# Edits to a minibinder against a bacterial C_GCAxxG_C_C family protein

The starting design was a 94-residue helical minibinder that set three helices against a bacterial C_GCAxxG_C_C family protein. All structures and binding outcomes here were predicted by computation, not measured.

Target: MEEIVKAAVEKCEGYRLKGYHCSESVIRACSEVLNIKLPEEILRISSGFRGGGGGYGDRCGVTEAGIMLISYLYGRTDPGVDVSGYSYLIRILHERFNKEMGSYYCRVLRPFAYYLSGSAQDCSHVYKKGAEIVTRLLLEADRLIKEMPESERYVKKS

Starting design: NLEEKLERNEKLSPEEAFELAAKIADEVPEEIKREAKEKGKDPVPPQDDPEARKEFERRVQEKMKKVRELGPSPEEAKKQLRKLHDEYYRRKHQ

Backbone model:
Amino acid sequence: MEEIVKAAVEKCEGYRLKGYHCSESVIRACSEVLNIKLPEEILRISSGFRGGGGGYGDRCGVTEAGIMLISYLYGRTDPGVDVSGYSYLIRILHERFNKEMGSYYCRVLRPFAYYLSGSAQDCSHVYKKGAEIVTRLLLEADRLIKEMPESERYVKKS
Amino acid sequence: NLEEKLERNEKLSPEEAFELAAKIADEVPEEIKREAKEKGKDPVPPQDDPEARKEFERRVQEKMKKVRELGPSPEEAKKQLRKLHDEYYRRKHQ
Repeated sequence: MEEIVKAAVEKCEGYRLKGYHCSESVIRACSEVLNIKLPEEILRISSGFRGGGGGYGDRCGVTEAGIMLISYLYGRTDPGVDVSGYSYLIRILHERFNKEMGSYYCRVLRPFAYYLSGSAQDCSHVYKKGAEIVTRLLLEADRLIKEMPESERYVKKS
Repeated sequence: NLEEKLERNEKLSPEEAFELAAKIADEVPEEIKREAKEKGKDPVPPQDDPEARKEFERRVQEKMKKVRELGPSPEEAKKQLRKLHDEYYRRKHQ
């Protein structure tokens, strides 16, 4: 539990120091500590979310890596499959990330990260906290879906 | 203007400190890229080259030391972050 989360944070920092960007680092670290084998195509796709989407500065690549992992495990390829489970997990991801970091936008987080972290590293604390949040969420994911309130189900809306 | 305040050791508002932080984060990669071209090398972003990343981090930390000394408290800085978040969110969803 806590040791798995610590391992994810350490692996994520290791990938960052090797030159991997935010989304690339988080998705690799979290999947590895959870024994999730990701196809090379998924890892390649994660690279596009760097810099808030190719450098555009929009959505933080850390949250996008979390969405990618949740989607890989709980998503769908058939429009007939209920969207409630993974949508609920992704809502929780946003709520937790926003609470901890104050934003999920790259252009908002980056100057703040440099200013508040006391670190010369670009977004290292965002990487670390993101790896923690994503890993904890995925460890809880099956339980969260099982215990999902009826009000969160999309069957009537989607 | 903000660089002159920094040189004169003047206190920075939360808005000024964040503006300087953003400027530093944007300018340092361009400095590194320009220096690579002057040495006849192909420029790469710091995130794509471990040595460039180390130099980026070193320069950012060096510049940020003074900004943090003259800038807002952590609590004031958190308020500024939340303000910027709300502004960006509203712009996207209008």

Binder helix 2 lay against target P111, F112, Y114 and Y115. Helix 3 also covered Y115 and formed salt bridges with target R16 and D122, while helix 4 ran past F112 toward target Y105 and D58.

## V to L at position 67

Binder V67, in helix 3, touched target Y115. The leucine variant probably bound about as strongly as the starting design and was not kept. L67 met the same ring, while binder A17 and F18 lost contact with it.

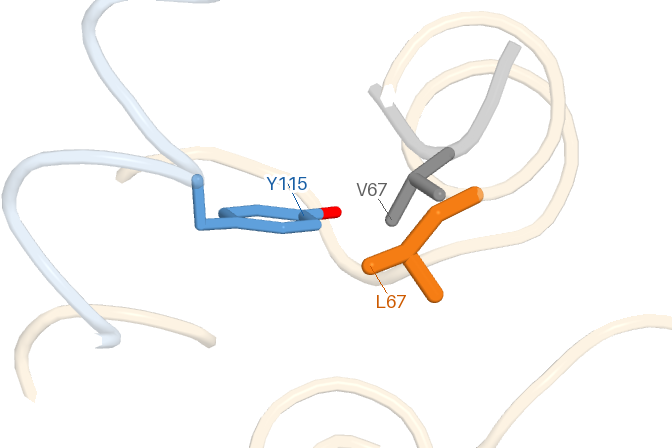
V to L at position 67, with the old side chain gray, the new one orange and target Y115 blue. Here and below, any dashes link polar atoms that lie close in one sampled model; some don't hold up in repeat predictions, and the text doesn't count them.

## K to F at position 78

Binder K78, in helix 4, rested against target F112. With phenylalanine, predicted affinity came out ahead of the starting design, and this variant became the best design so far. F78 retained F112 and added target M101 and G102, suggesting that a ring covered this largely nonpolar patch better than a flexible, charged chain.

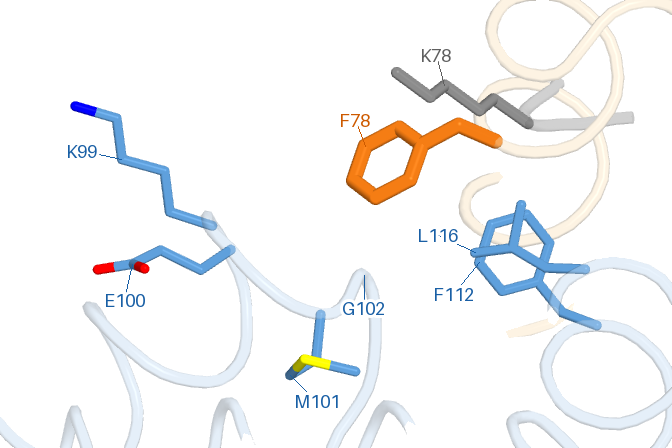
K to F at position 78, beside target M101, G102 and F112.

## R to Q at position 82

Binder R82, in helix 4, hydrogen-bonded to target N98 and the G102 backbone. The binder with glutamine was predicted to roughly match the best design so far, and arginine stayed. Q82 lost both bonds and only grazed G102, so those bonds apparently contributed little.

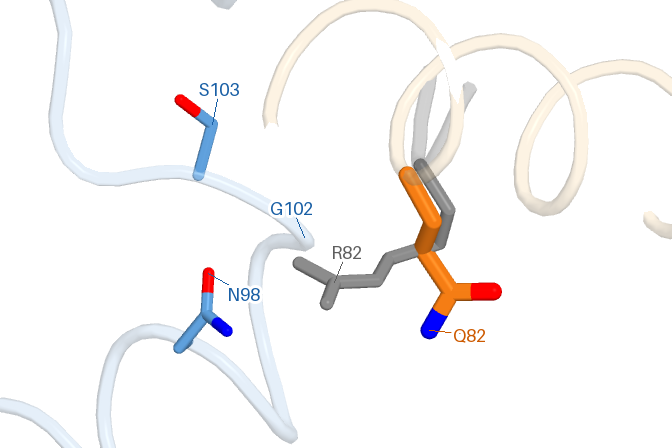
R to Q at position 82, near target N98, G102 and S103.

## F to H at position 18 and A to L at position 25

In helix 2, binder F18 contacted target P111 and F112, and binder A25 touched target Y114. The variant with histidine and leucine was predicted to bind far more strongly than the best design so far, and both edits were carried forward.

H18 kept the old contacts, reached target V108 and hydrogen-bonded to its backbone. L25 spanned target R110, P111 and Y114. The new bond and the wider nonpolar coverage may both have helped, but neither edit was tested alone.

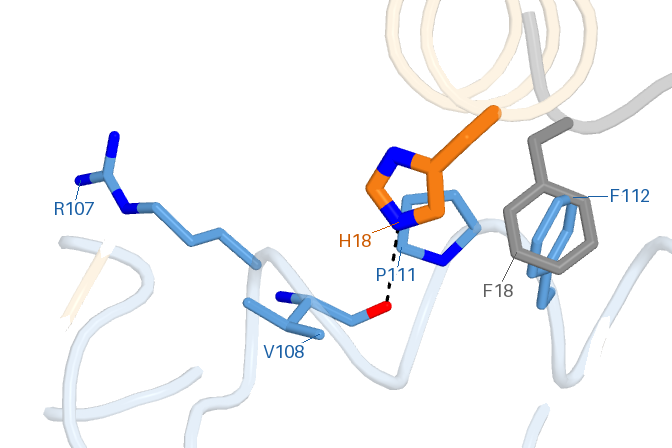
F to H at position 18, among target R107, V108, P111 and F112.

## H to E at position 18 and L to I at position 81

Binder H18 bonded to the target V108 backbone, while binder L81, in helix 4, touched target V108, L109 and F112. With glutamate and isoleucine, computed affinity fell far behind the best design so far, and the pair was dropped. No reliable binding arrangement emerged. Charged glutamate cannot donate a hydrogen bond to a backbone carbonyl, a possible cause, though this variant did not separate the edits.

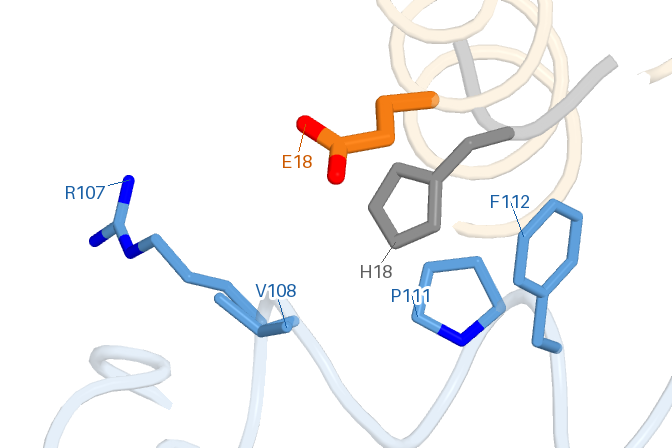
H to E at position 18, overlaid on the earlier design's pose near target V108, P111 and F112.

## A to R at position 77

Binder A77, in helix 4, sat against target F112. The binder with arginine was predicted to underperform the best design so far by a wide margin and was set aside. It could not be placed on the target with confidence, perhaps because a long, charged side chain did not fit where a methyl group had.

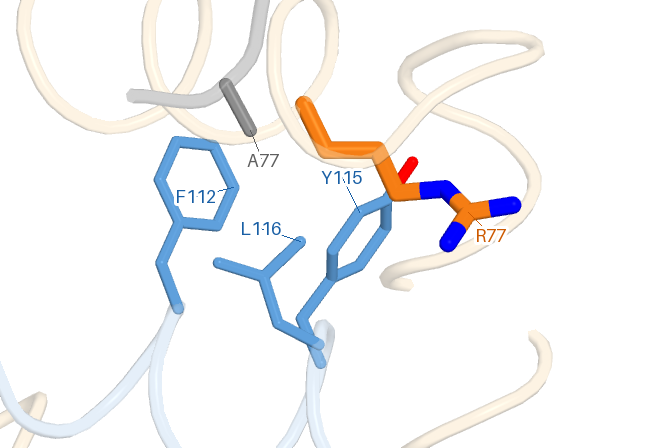
A to R at position 77, overlaid on the earlier design's pose near target F112, Y115 and L116.

## A to G at position 77

Glycine removed the methyl group through which binder A77 met target F112. This variant was expected to bind far less strongly than the best design so far, so alanine remained. G77 hardly reached F112, the binder shifted, and binder P72 lost its backbone hydrogen bond to target Y115. Lost packing and glycine's tendency to loosen helices were both plausible causes.

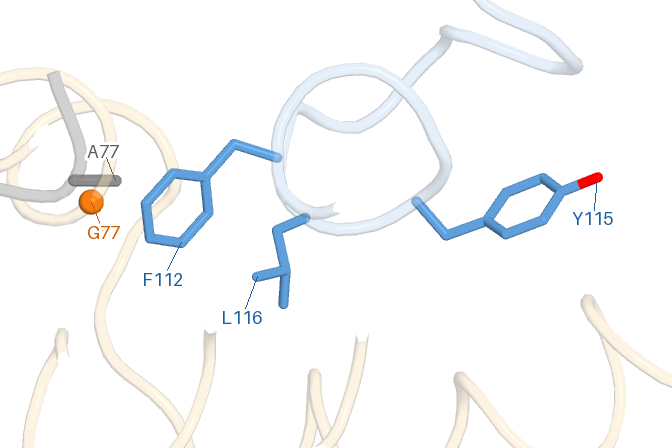
A to G at position 77, beside target F112, Y115 and L116.

## L to I at position 81

Binder L81, which contacted target V108, L109 and F112, was now edited alone. Modelled affinity came out ahead of the best design so far, and isoleucine was carried forward. I81 kept V108 and F112 and exchanged L109 for target G102, so branching nearer the backbone may have fitted better. This pointed to glutamate at position 18 as the likely liability in the earlier pair.

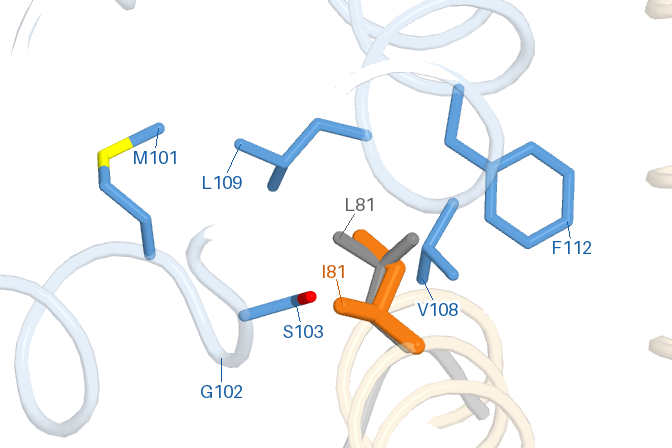
L to I at position 81, among target G102, V108, L109 and F112.

## L to Y at position 25 and A to L at position 77

Binder L25 covered target R110, P111 and Y114, and binder A77 now touched target F112 and L116. The binder with both larger residues was predicted to greatly underperform the best design so far and was not kept.

Y25 retained Y114 but traded its other partners for target A120, while L77 added target Y115. Binder H18 switched its hydrogen bond from target V108 to P111. Extra bulk at either position may have displaced helix 2.

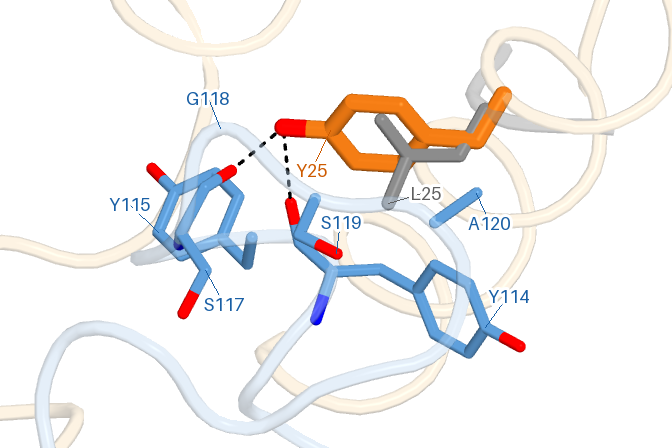
L to Y at position 25, with the old binder overlaid on the new pose near target Y114 and A120.

## P to Y at position 72

Binder P72, in the loop between helices 3 and 4, lay against target Y115 and hydrogen-bonded to it through the binder backbone. The tyrosine variant probably bound far less strongly than the best design so far and was discarded. No dependable pose was available to explain the prediction, though proline's rigidity may have held the loop in shape around Y115.

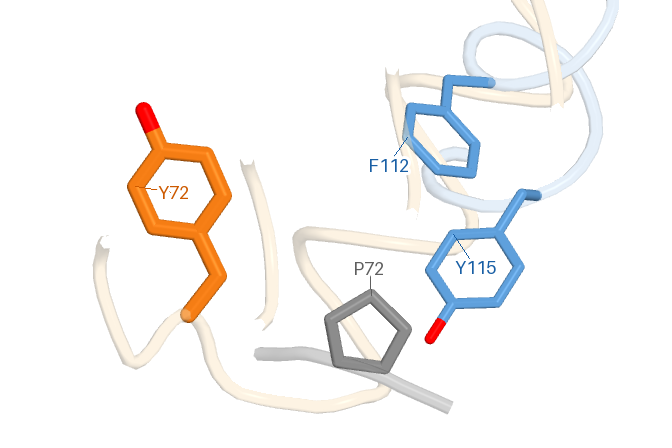
P to Y at position 72, overlaid on the earlier design's pose near target F112 and Y115.

## A to V at position 22 and R to S at position 53

Binder A22, in helix 2, touched target P111. Binder R53, in helix 3, formed a salt bridge with target D122, close to the like-charged target R16. With valine and serine, predicted affinity came out far behind the best design so far, and neither edit was kept.

V22 still met P111, but S53 made no lasting contact, and binder H18 lost its hold on target V108. The missing salt bridge, crowding by valine, or both could have been responsible.

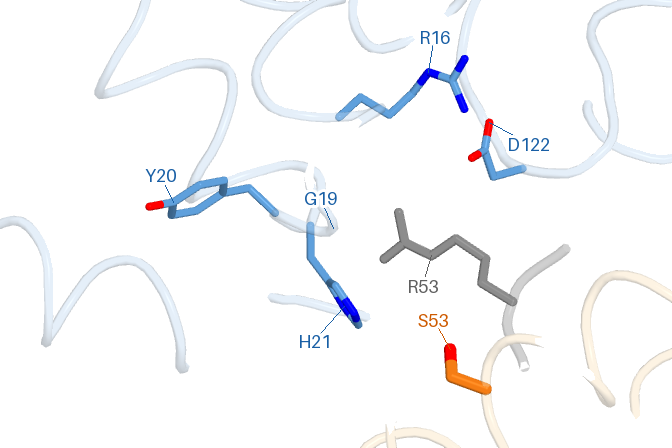
R to S at position 53, near target R16, H21 and D122.

## R to Q at position 82, alongside H18, L25 and I81

In the best design so far, binder R82 simply rested on target G102. The binder with glutamine was predicted to perform about equally, and arginine again stayed. Q82 only brushed G102, consistent with a peripheral role for this position.

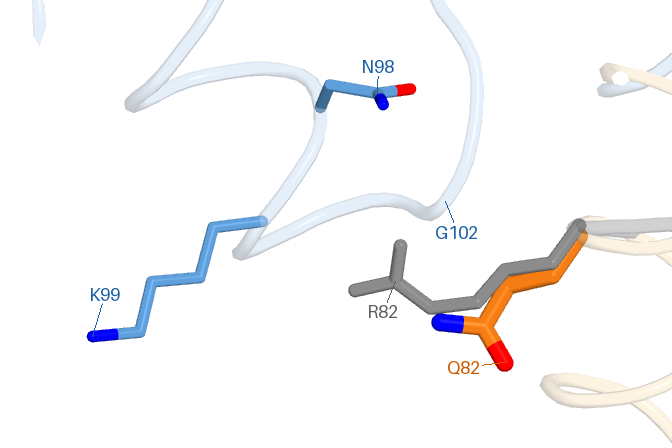
R to Q at position 82, near target N98, K99 and G102.

## L to R at position 25

Binder L25 lay across target R110, P111 and Y114. The arginine variant was predicted to bind far less strongly than the best design so far and was dropped. R25 still touched R110 and Y114 but lost P111, and its positive charge sat close to that of R110. Repulsion and poorer nonpolar packing were the likely costs.

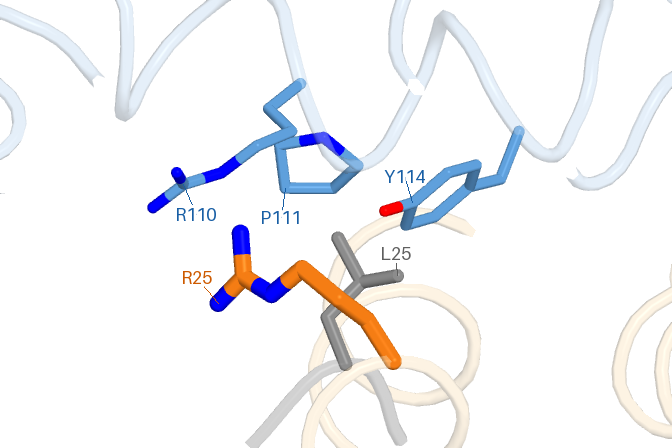
L to R at position 25, beside target R110, P111 and Y114.

## H to E at position 18 and R to F at position 53

Binder H18 supplied the hydrogen bond to target V108, and binder R53 the salt bridge to target D122. With glutamate and phenylalanine, computed affinity trailed far behind the best design so far, which remained unchanged. E18 touched target P111 and F112 but not V108, and F53 leaned on target Q121. Both polar links were gone, and either loss could have mattered.

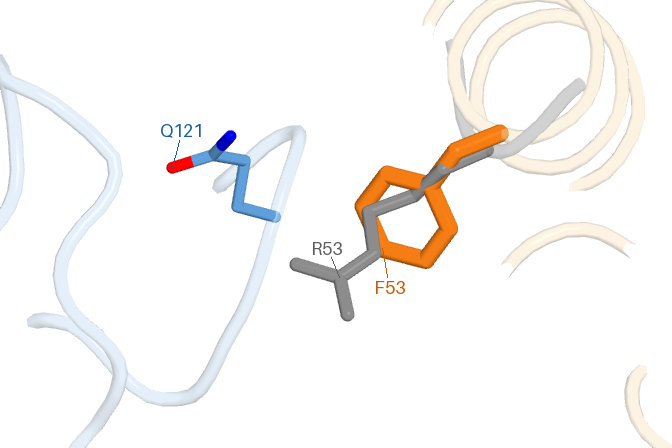
R to F at position 53, with the old binder overlaid on the new pose near target Q121.

## R to Q at position 68 and G to F at position 71

Binder R68, in helix 3, lay against target Y115 and hydrogen-bonded to the target backbone at Y114 and Y115. Binder G71, in the following loop, scarcely reached Y115. The binder with glutamine and phenylalanine was predicted to fall far short of the best design so far and was not kept. Its placement was uncertain, so the cause stayed unresolved: glutamine may have been too short for those bonds, or the loop may have needed glycine.

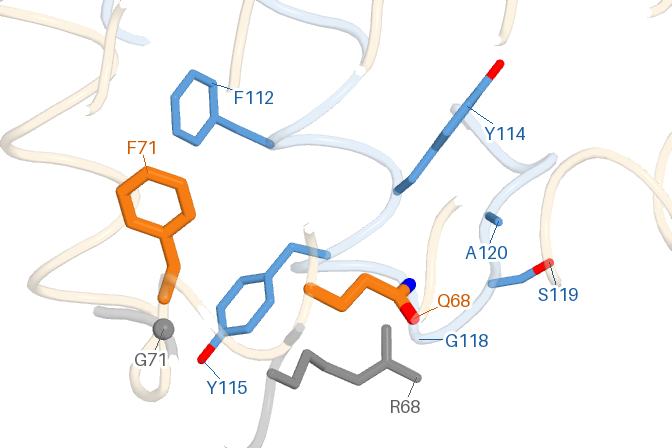
R to Q at position 68 and G to F at position 71, overlaid on the earlier design's pose near target Y114 and Y115.

## The overall best design and what the predictions favored

The overall best design carried F to H at position 18, A to L at position 25, K to F at position 78 and L to I at position 81. It was predicted to bind far more strongly than the starting design, with a confidently modelled interface.

Final design: NLEEKLERNEKLSPEEAHELAAKILDEVPEEIKREAKEKGKDPVPPQDDPEARKEFERRVQEKMKKVRELGPSPEEAFKQIRKLHDEYYRRKHQ

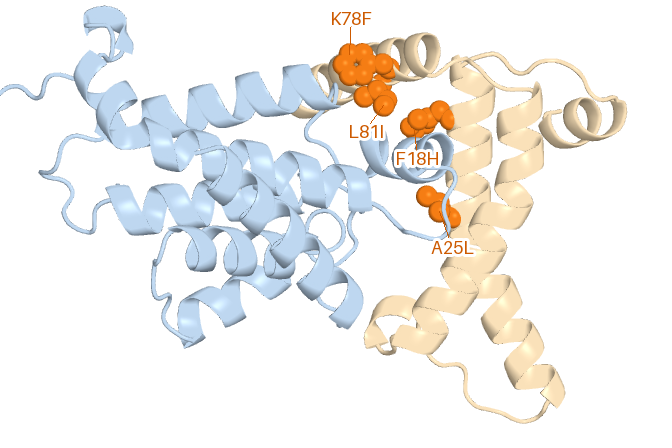
The final complex, with the target pale blue, the binder pale orange and the side chains that differ from the start as orange spheres.

The predictions favored closely fitted nonpolar side chains along target M101 to L116: an aromatic ring at binder position 78, isoleucine at 81 and alanine at 77. On helix 2, they favored the pairing of histidine at 18, bonded to the target V108 backbone, with leucine at 25.

They also favored keeping binder P72 against target Y115. Support for binder A22, R53, R68 and G71 came only from paired edits, while binder H85, Y88, Y89 and K92 gathered around target Y105 but went untested. Binder positions 67 and 82 tolerated the substitutions tried. The predictions argued against arginine or glycine at binder position 77, tyrosine at 72, positive charge at 25 beside target R110 and, less directly, glutamate at 18.